Tuning an antibody Fv against a clostridial eL8/eL30-family protein

The target was a protein from Clostridia containing a ribosomal protein eL8/eL30/eS12/Gadd45 domain, and the binder was an antibody Fv. All structures and effects on binding described here were computational predictions, not measurements.

Target sequence: MNNKDKVLSMLGFAQKAGKLVSGESAVKAVYKKGQIYLLILADDFGENRKKFWSHIAAEDNIPVIVVSSKKELGVAVGLSPRALLGITDKQMAIAIEKYMQ

Starting heavy and light chains: VH: QVQLQESGPGLVKPSETLSLTCTVSGGFGSGYLWSWIRQPPGKGLEWIGYISYSGSTKYNPSLKSRVTISVDTSKKQFSLKLSSVTAADTAVYYCARLGFIDHSIALDIWGQGTMVTVSS VL: QSALTQPASVSGSPGQSITISCTGTSSDIGSSIFLSWYQQHPGKAPKFMIYDVSNRPSGVSNRFSGSKSGNTASLTISGLQAEDEADYYCSSLRRFLRTAFGGGTKLTVL

Computed backbone of the complex, before any changes:
């Protein structure tokens, strides 16, 4: 099953359609506003950074997916390598998460 | 309910610029890619490009040098300009919405189309 | 030229089942998750009929079904009716969210 490719394609759509933020500063800012419905972490993001974000998201019942690499995530959203993405649309978040179950 | 309606001149002279507008009622915003597609008489559908609510675009490589798609969020409109037209650009032009449908992505809403003829 | 290949025409009699094929590359069909079908009557806009290979949007008759095997997608129309006479287009979503259409198939109901 090629669920990684489906997730990457949906991340590309979310970025183009204006429902994705990327990078720690932007994600943190939008997260504080309660507008993050799913976090995406690159597998090669630092272990302490993955633990930090996973812990924060768990406290707020925000799902987290660890998938792909910084390079592949960057390509998927048409940017340089990205370690952290946030989905700002609830329906898109549900759809993307479904592929990782 | 979301509806899309194309408008613009039905006749354009060769070498001039074709200019069309799509008016969106019932829900123009982020979360979608607002698309243009055309169909020459008796032929198939050809994707031209899309624009997001914030102005991000992507164009068909075969048309890219001649195409500009723009958005006017206050008027709930997005527009197509195709420069240096020839008879080969005679077609019905459609606007359409690309969006999430459950766990997929598709062109789920189309305008009725407008015929543009390129002729002297 | 279309990267998705459809037969130019198919025909059937009322009440029969017919199938329209759409063949492409592995990236356009085989592993693609964004495969759709559109129906177009003469002089009308395309109508969204199938998404994600086999799902029907609300208001589309269950006489219309979609499937995929390898690099070939299929639209099947059962209980063929006169109003099904139309052109049918398959579509997939390419890299950078660019839409690809098949060349279209004219369905004639005899």
């Amino acid at each position: 099953m090629n669920n990684k490719d489906k997730v990457l394609s949906m991340l590309g759509f979310a970025q183009k359609a204006g429902k994705l933020v990327s990078g720690e500063s932007a994600v943190k800012a939008v997260y504080k506003k309660g507008q993050i419905y799913l976090l995406i972490l690159a597998d090669d993001f630092g272990e302490n950074r993955k633990k930090f974000w996973s812990h924060i998201a768990a406290e707020d019942n925000i799902p987290v997916i660890v998938v792909s690499s910084k390079k592949e995530l960057g390509v998927a959203v048409g940017l340089s390598p990205r370690a952290l993405l946030g989905i700002t649309d609830k329906q898109m978040a549900i759809a993307i998460e479904k592929y990782m179950q | 309910q979301v509806q899309l309606q194309e408008s613009g001149p039905g006749l354009v002279k060769p070498s001039e610029t074709l200019s069309l507008t799509c008016t969106v009622s019932g829900g123009f915003g982020s979360g979608y890619l607002w698309s243009w597609i055309r169909q020459p008489p008796g032929k198939g559908l050809e994707w031209i490009g899309y624009i997001s609510y914030s102005g991000s675009t992507k164009y068909n490589p075969s048309l890219k040098s001649r195409v500009t798609i723009s958005v006017d969020t206050s008027k709930k409109q997005f527009s197509l300009k195709l420069s240096s037209v020839t008879a080969a650009d005679t077609a019905v032009y459609y606007c359409a919405r690309l969006g999430f449908i459950d766990h997929s992505i598709a062109l789920d809403i189309w305008g009725q189309g407008t015929m543009v003829t390129v002729s002297s | 030229q279309s990267a998705l290949t459809q037969p130019a025409s198919v025909s059937g009699s009322p009440g029969q089942s017919i199938t329209i094929s759409c063949t492409g590359t592995s990236s356009d069909i085989g592993s693609s998750i964004f495969l759709s079908w559109y129906q177009q009557h003469p002089g009308k806009a395309p109508k969204f009929m199938i998404y994600d290979v086999s799902n029907r949007p609300s208001g589309v008759s269950n006489r219309f079904s979609g499937s995929k095997s390898g690099n070939t997608a299929s639209l099947t129309i059962s209980g063929l009716q006169a109003e099904d006479e139309a052109d049918y287009y398959c579509s997939s979503l390419r890299r950078f969210l660019r839409t690809a259409f098949g060349g279209g198939t004219k369905l004639t109901v005899l």

Residues are numbered sequentially along each chain, not by an antibody scheme. The site on the target combined an early helical stretch (Lys6, Ser9, Met10, Gly12, Phe13, Lys16 and Ala17), the loop residue Lys19, and a late helical stretch (Gln91, Met92, Ala95, Lys98 and Tyr99). Each variant was made from the running best, initially the starting design, and compared with it.

With heavy S30Y, the binder was predicted to grip the target worse. Ser30, in CDR-H1, had only grazed target Ala17 and Lys19. The tyrosine lay against target Tyr31, Gly34 and Asp60, with the antibody in a different pose. New contacts are not necessarily gains when they come with a change of binding mode.

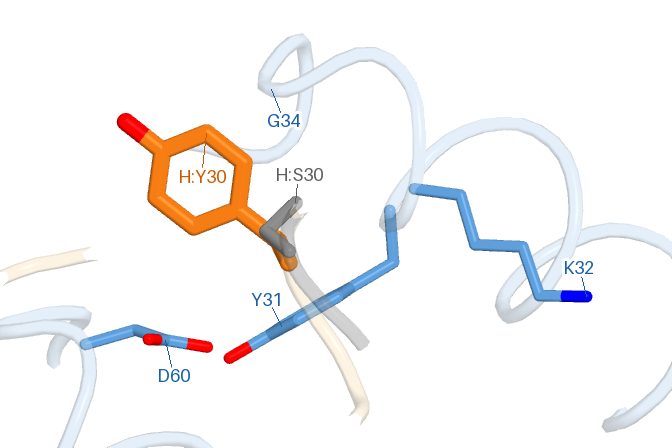
Heavy S30Y near target Tyr31, Gly34 and Asp60, with the old binder laid onto the new pose, the old side chain gray, the new one orange and target residues blue. Here and below, any dashes link polar atoms that lie close in one sampled model; a bond that most other predictions lack is treated as absent in the text.

After heavy F100R, the model showed a large loss in affinity relative to the running best. Phe100, in CDR-H3, had rested on target Met10, Phe13, Met92 and Ala95, a hydrophobic patch spanning both helical stretches. The arginine variant had no reliable pose, plausibly because burying a charge among nonpolar side chains is costly.

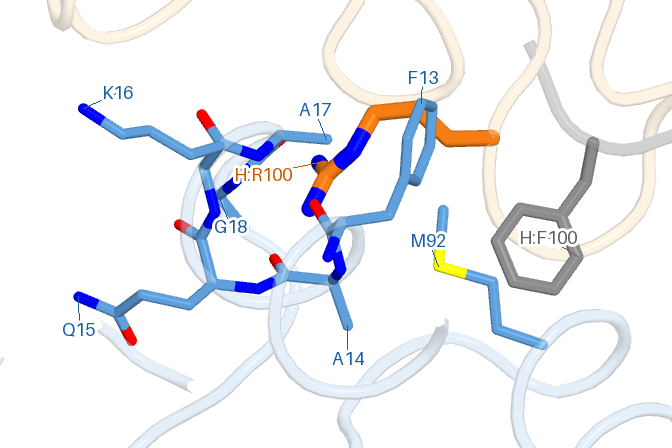
Heavy F100R near target Phe13, Ala17 and Met92, with the variant laid onto the earlier pose.

The light F34T variant looked, in prediction, like neither a better nor a worse binder than the running best. Phe34, in CDR-L1, had leaned on target Ser9 and Met10, whereas the smaller threonine made no lasting contact. The ring therefore seemed to contribute little, and the starting design stayed in place.

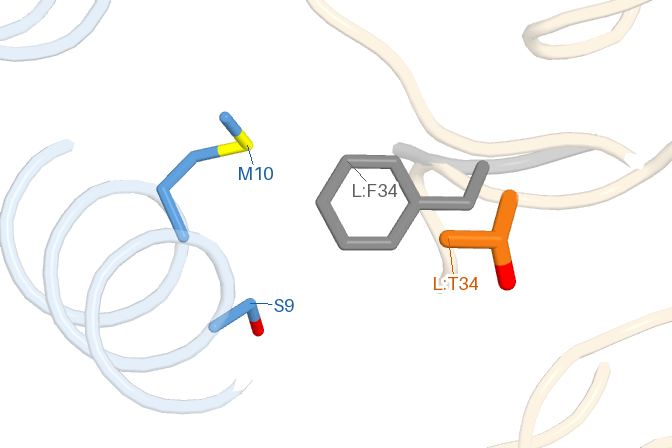
Light F34T beside target Ser9 and Met10.

Together, the heavy S56R, F100L and H103V mutations severely compromised predicted affinity. Ser56, in CDR-H2, had hydrogen-bonded to target Lys16, and Phe100 had covered the hydrophobic patch. His103, in CDR-H3, had lain against target Ala95 and Tyr99, with a backbone hydrogen bond to the latter. The variant could not be placed with confidence. Arginine near a lysine might be repelled, but no single mutation could be blamed.

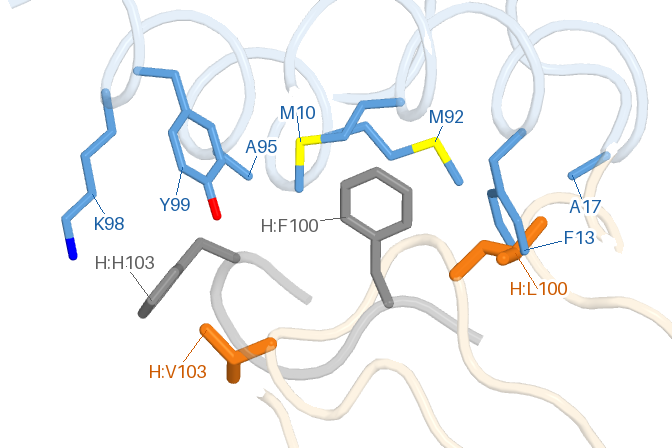
Heavy F100L and H103V near target Met10, Phe13, Met92, Ala95 and Tyr99, with the variant laid onto the earlier pose.

With heavy S52F, S56Q and H103Y, the modelled association seemed to deteriorate sharply. Ser52 had brushed target Lys16 from CDR-H2, Ser56 had hydrogen-bonded to it, and His103 had met target Ala95 and Tyr99. No dependable pose emerged. All the replacements were larger, so crowding was a possible cause, though their effects could not be separated.

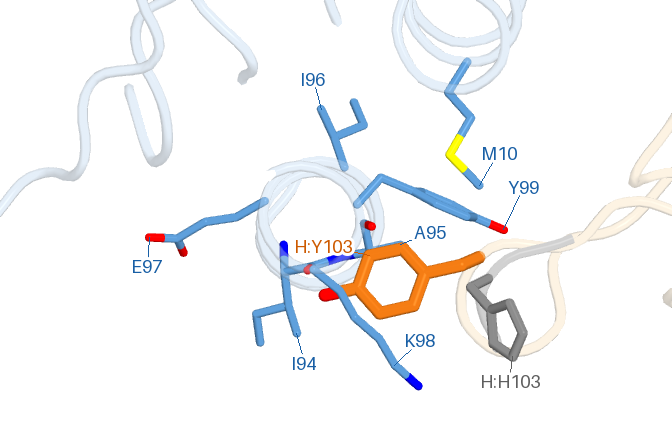
Heavy H103Y near target Ala95, Lys98 and Tyr99, with the variant laid onto the earlier pose.

With heavy L33W, the computed grip on the target was probably worse. Leu33, in CDR-H1, had nestled against target Phe13 and Lys16, whose long side chain offers nonpolar surface beneath its charged tip. The tryptophan instead met target Ile56 and Glu59 in another pose, suggesting that its double ring did not fit the original space.

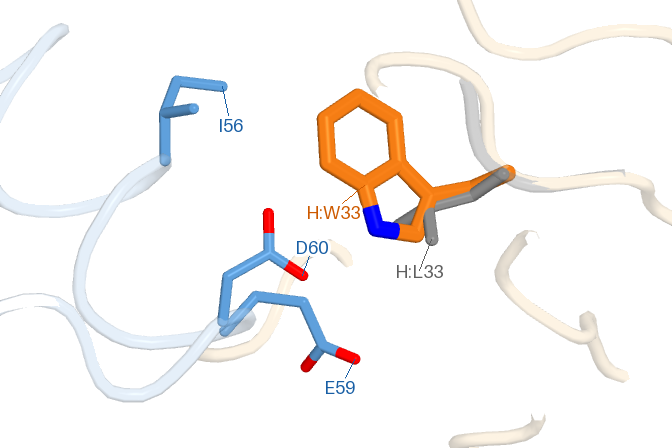
Heavy L33W near target Ile56, Glu59 and Asp60, with the old binder laid onto the new pose.

After heavy K58D, the model showed a gain in affinity over the running best. Neither the lysine nor the aspartate at this CDR-H2 position touched the target consistently, although heavy His103 gained a contact with target Lys98. Direct contacts at position 58 thus did not explain the gain. One reasonable inference was that a negative charge suited this lysine-rich site better than a positive one, since charges act at a distance. K58D was carried forward.

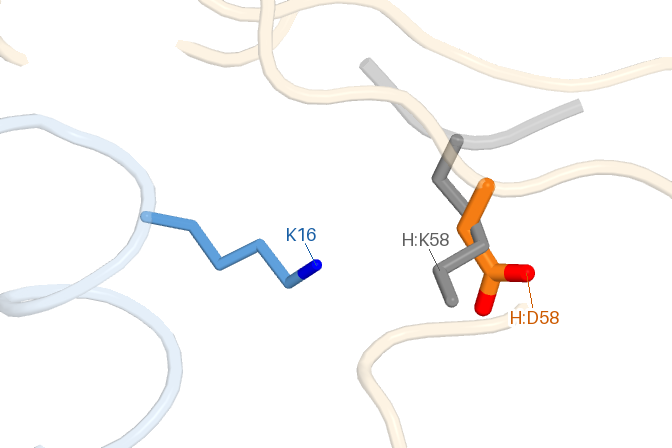
Heavy K58D and target Lys16.

The heavy L33F variant looked like a far worse predicted binder than the running best. The phenylalanine kept leucine's contacts with target Phe13 and Lys16 and added Ala17. However, heavy Gly31 lost its backbone-to-backbone hydrogen bond with target Ala17, and heavy Leu98 lost contact with target Phe13. The ring apparently made room for itself at its neighbors' expense, which shows why the whole interface needs inspecting after a mutation.

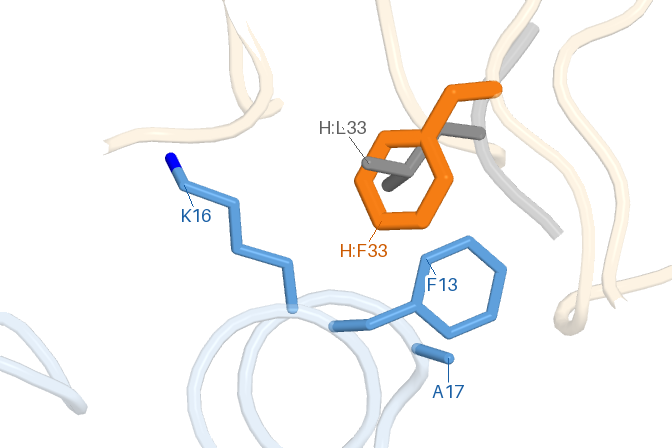
Heavy L33F beside target Phe13, Lys16 and Ala17.

The combination of heavy L33F with light D52W and L97Y greatly compromised computed affinity. In the running best, heavy Leu33 touched target Phe13 and Lys16, light Asp52 in CDR-L2 formed a salt bridge with target Lys6, and light Leu97 in CDR-L3 sat against target Gly12 and Phe13. The variant's pose was unresolved. Tryptophan cannot form that salt bridge, but L33F had already fared badly alone, so little could be concluded about the light mutations.

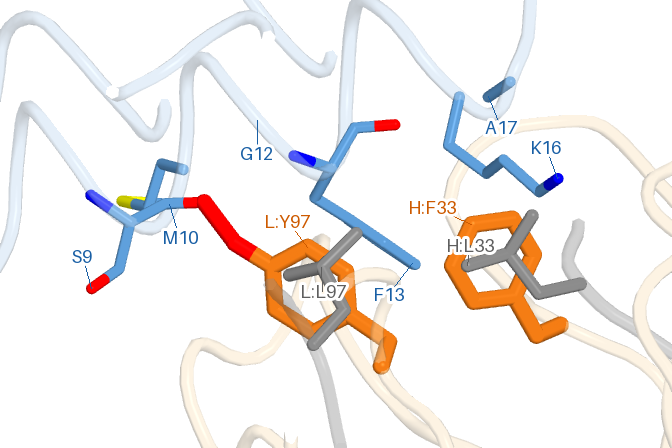
Light L97Y and heavy L33F near target Gly12, Phe13, Lys16 and Ala17.

With heavy F100H and I105Y plus light L97F, the predicted association seemed to deteriorate greatly. Heavy Phe100 had covered the hydrophobic patch, by now including target Gln91. Heavy Ile105, in CDR-H3, had touched target Met10 and Phe13, and light Leu97 had touched Gly12 and Phe13. The model found no trustworthy pose. Added polarity and bulk around target Phe13 might both have hurt.

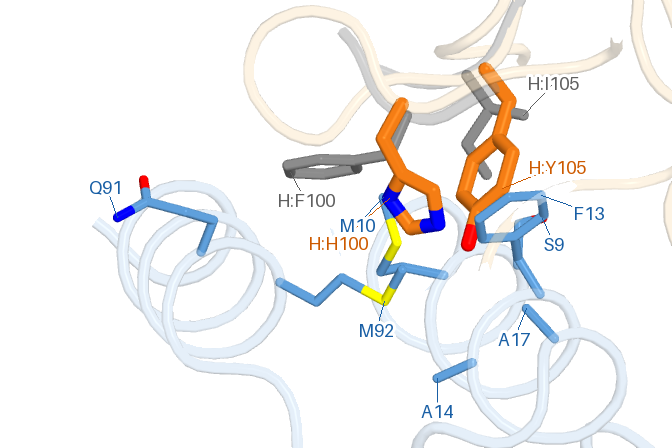
Heavy F100H and I105Y near target Met10, Phe13 and Met92, with the variant laid onto the earlier pose.

With heavy F100L alone, the binder was predicted to grip the target better. The leucine kept contact with target Met10, Gln91 and Met92 but gave up Phe13 and Ala95, and light Asp52 lost its salt bridge with target Lys6. These losses did not account for an improvement. Perhaps a smaller, more flexible side chain that was still nonpolar settled more easily against the methionines. F100L joined K58D in the running best. Its earlier poor showing alongside heavy S56R and H103V may have reflected those partners, or the absence of K58D.

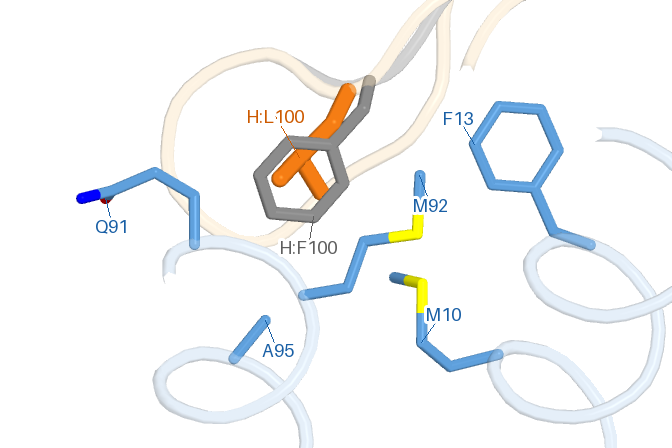
Heavy F100L beside target Met10, Phe13, Gln91, Met92 and Ala95.

After heavy L33Y, the model showed a steep loss in affinity relative to the running best. Leucine's packing against target Phe13 and Lys16 gave way to a complex with no well-defined pose. Tryptophan, phenylalanine and tyrosine all pointed the same way, suggesting a space too tight for an aromatic ring.

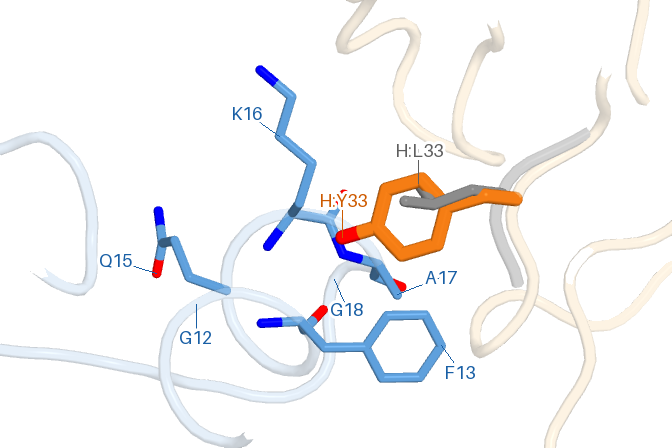
Heavy L33Y near target Phe13, Lys16 and Ala17, with the variant laid onto the earlier pose.

The heavy I105T variant looked, by computation, like a much worse binder than the running best. Ile105 had pressed against target Met10 and Phe13, and with threonine the antibody could not be positioned reliably. Threonine keeps isoleucine's branching but is shorter and carries a hydroxyl, so the patch presumably needed a fuller, wholly nonpolar partner.

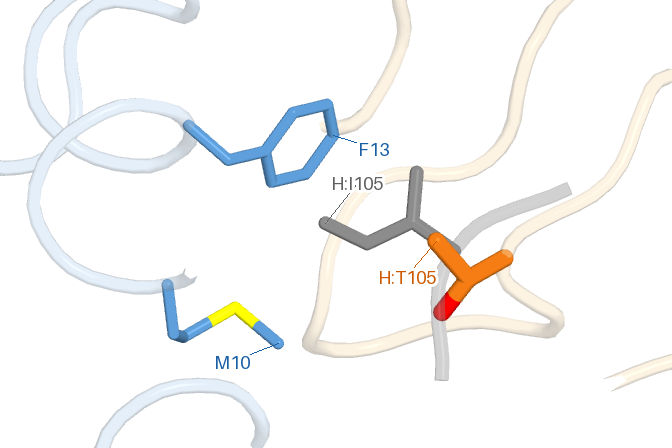
Heavy I105T near target Met10 and Phe13, with the variant laid onto the earlier pose.

The heavy S30E and S52R mutations, combined with light F34L, badly compromised predicted affinity. In the running best, heavy Ser30 hydrogen-bonded to target Lys19, heavy Ser52 skimmed Lys16, and light Phe34 touched Ser9. None of the replacements held a steady contact, the pose shifted, and heavy Ser56 lost its hydrogen bond to target Lys16. Glutamate might have paired with target Lys19 but did not. Arginine might have been repelled by target Lys16, though this was not tested alone.

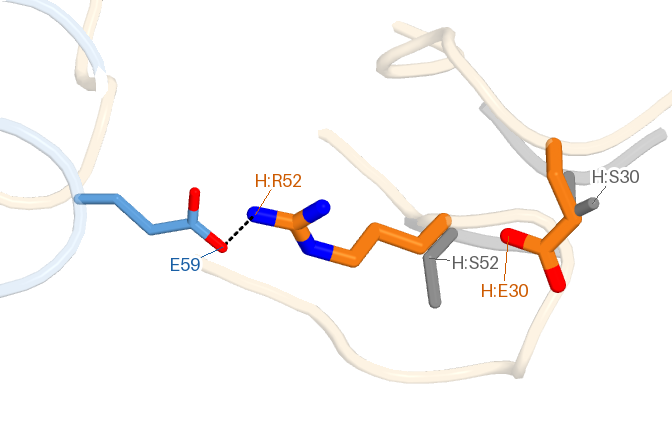
Heavy S52R and S30E with target Glu59, the old binder laid onto the new pose.

With light I33L, R94S and T99V, the modelled association seemed to improve. Light Ile33, in CDR-L1, had lain against target Lys6 and Tyr99, while the leucine only brushed Lys6. Light positions 94 and 99, in CDR-L3, had no persistent target contact before or after. The gains appeared elsewhere: heavy Asp58 formed a salt bridge with target Lys16, light Asp52 regained its bridge with Lys6, and light Leu97 gained contact with Gly12. Meanwhile, heavy Ser56 lost its hydrogen bond to target Lys16. The mutations may have reseated the loops, and removing an arginine may have eased the approach to the target's lysines, but none could be credited individually. All three were carried forward.

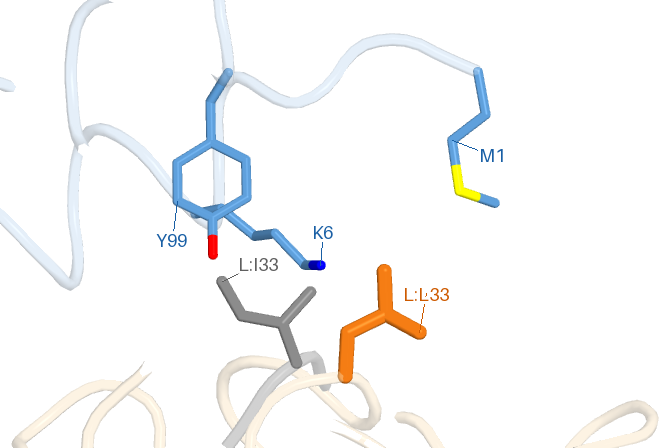
Light I33L near target Met1, Lys6 and Tyr99.

With heavy D58E, G99T and I105Y, the predicted grip on the target was far worse. Asp58 had paired with target Lys16, Gly99 in CDR-H3 had just reached Phe13, and Ile105 had packed against Met10 and Phe13. No credible pose remained. Glutamate preserves the charge but lengthens the reach, while the other mutations add bulk near target Phe13. Any of these could have contributed.

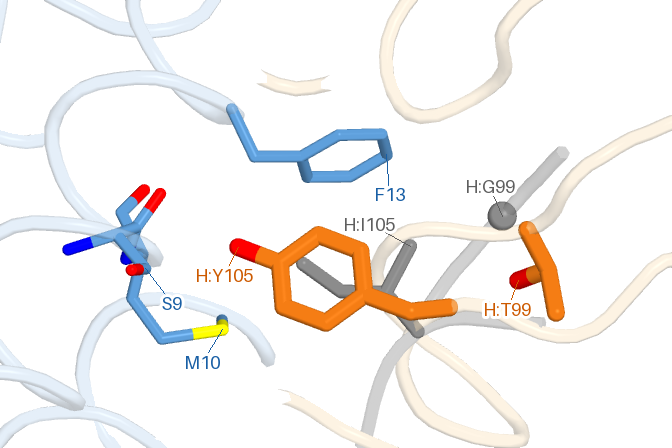
Heavy I105Y and G99T near target Ser9, Met10 and Phe13, with the variant laid onto the earlier pose.

The best design overall carried heavy K58D and F100L with light I33L, R94S and T99V. It was predicted to bind far better than the starting design, with a confidently modelled interface.

Final heavy and light chains: VH: QVQLQESGPGLVKPSETLSLTCTVSGGFGSGYLWSWIRQPPGKGLEWIGYISYSGSTDYNPSLKSRVTISVDTSKKQFSLKLSSVTAADTAVYYCARLGLIDHSIALDIWGQGTMVTVSS VL: QSALTQPASVSGSPGQSITISCTGTSSDIGSSLFLSWYQQHPGKAPKFMIYDVSNRPSGVSNRFSGSKSGNTASLTISGLQAEDEADYYCSSLSRFLRVAFGGGTKLTVL

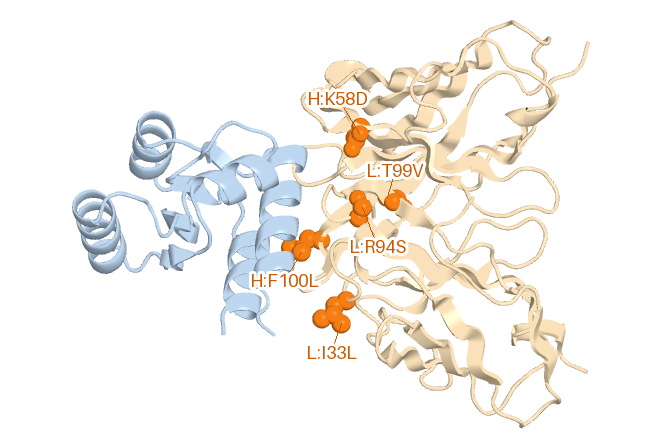
The whole final complex, with the target pale blue, the binder pale orange and side chains that differ from the start as orange spheres.

For this target, the predictions favored aliphatic side chains over the hydrophobic center of the site. Heavy Leu33, Leu98 and Ile105 and light Leu97 surrounded target Phe13, while heavy Leu100 covered Met10, Gln91, Met92 and Ala95. At the edges, the favored design placed aspartates opposite lysines, heavy Asp58 with target Lys16 and light Asp52 with Lys6. It also kept hydrogen bonds from heavy Ser30 to target Lys19, heavy Gly31 to Ala17, and heavy His103 to Tyr99. Light Phe34 appeared replaceable, at least by threonine.

The clearest things the predictions disfavored were aromatic rings at heavy 33, tyrosine at heavy 30, arginine at heavy 100 and threonine at heavy 105. Less certainly, because the evidence came from combined mutations, they argued against arginine near target Lys16 and extra bulk at heavy 105 or light 97. Overall, they favored a snug nonpolar fit around target Phe13 and Met10, bordered by acidic partners for the lysines.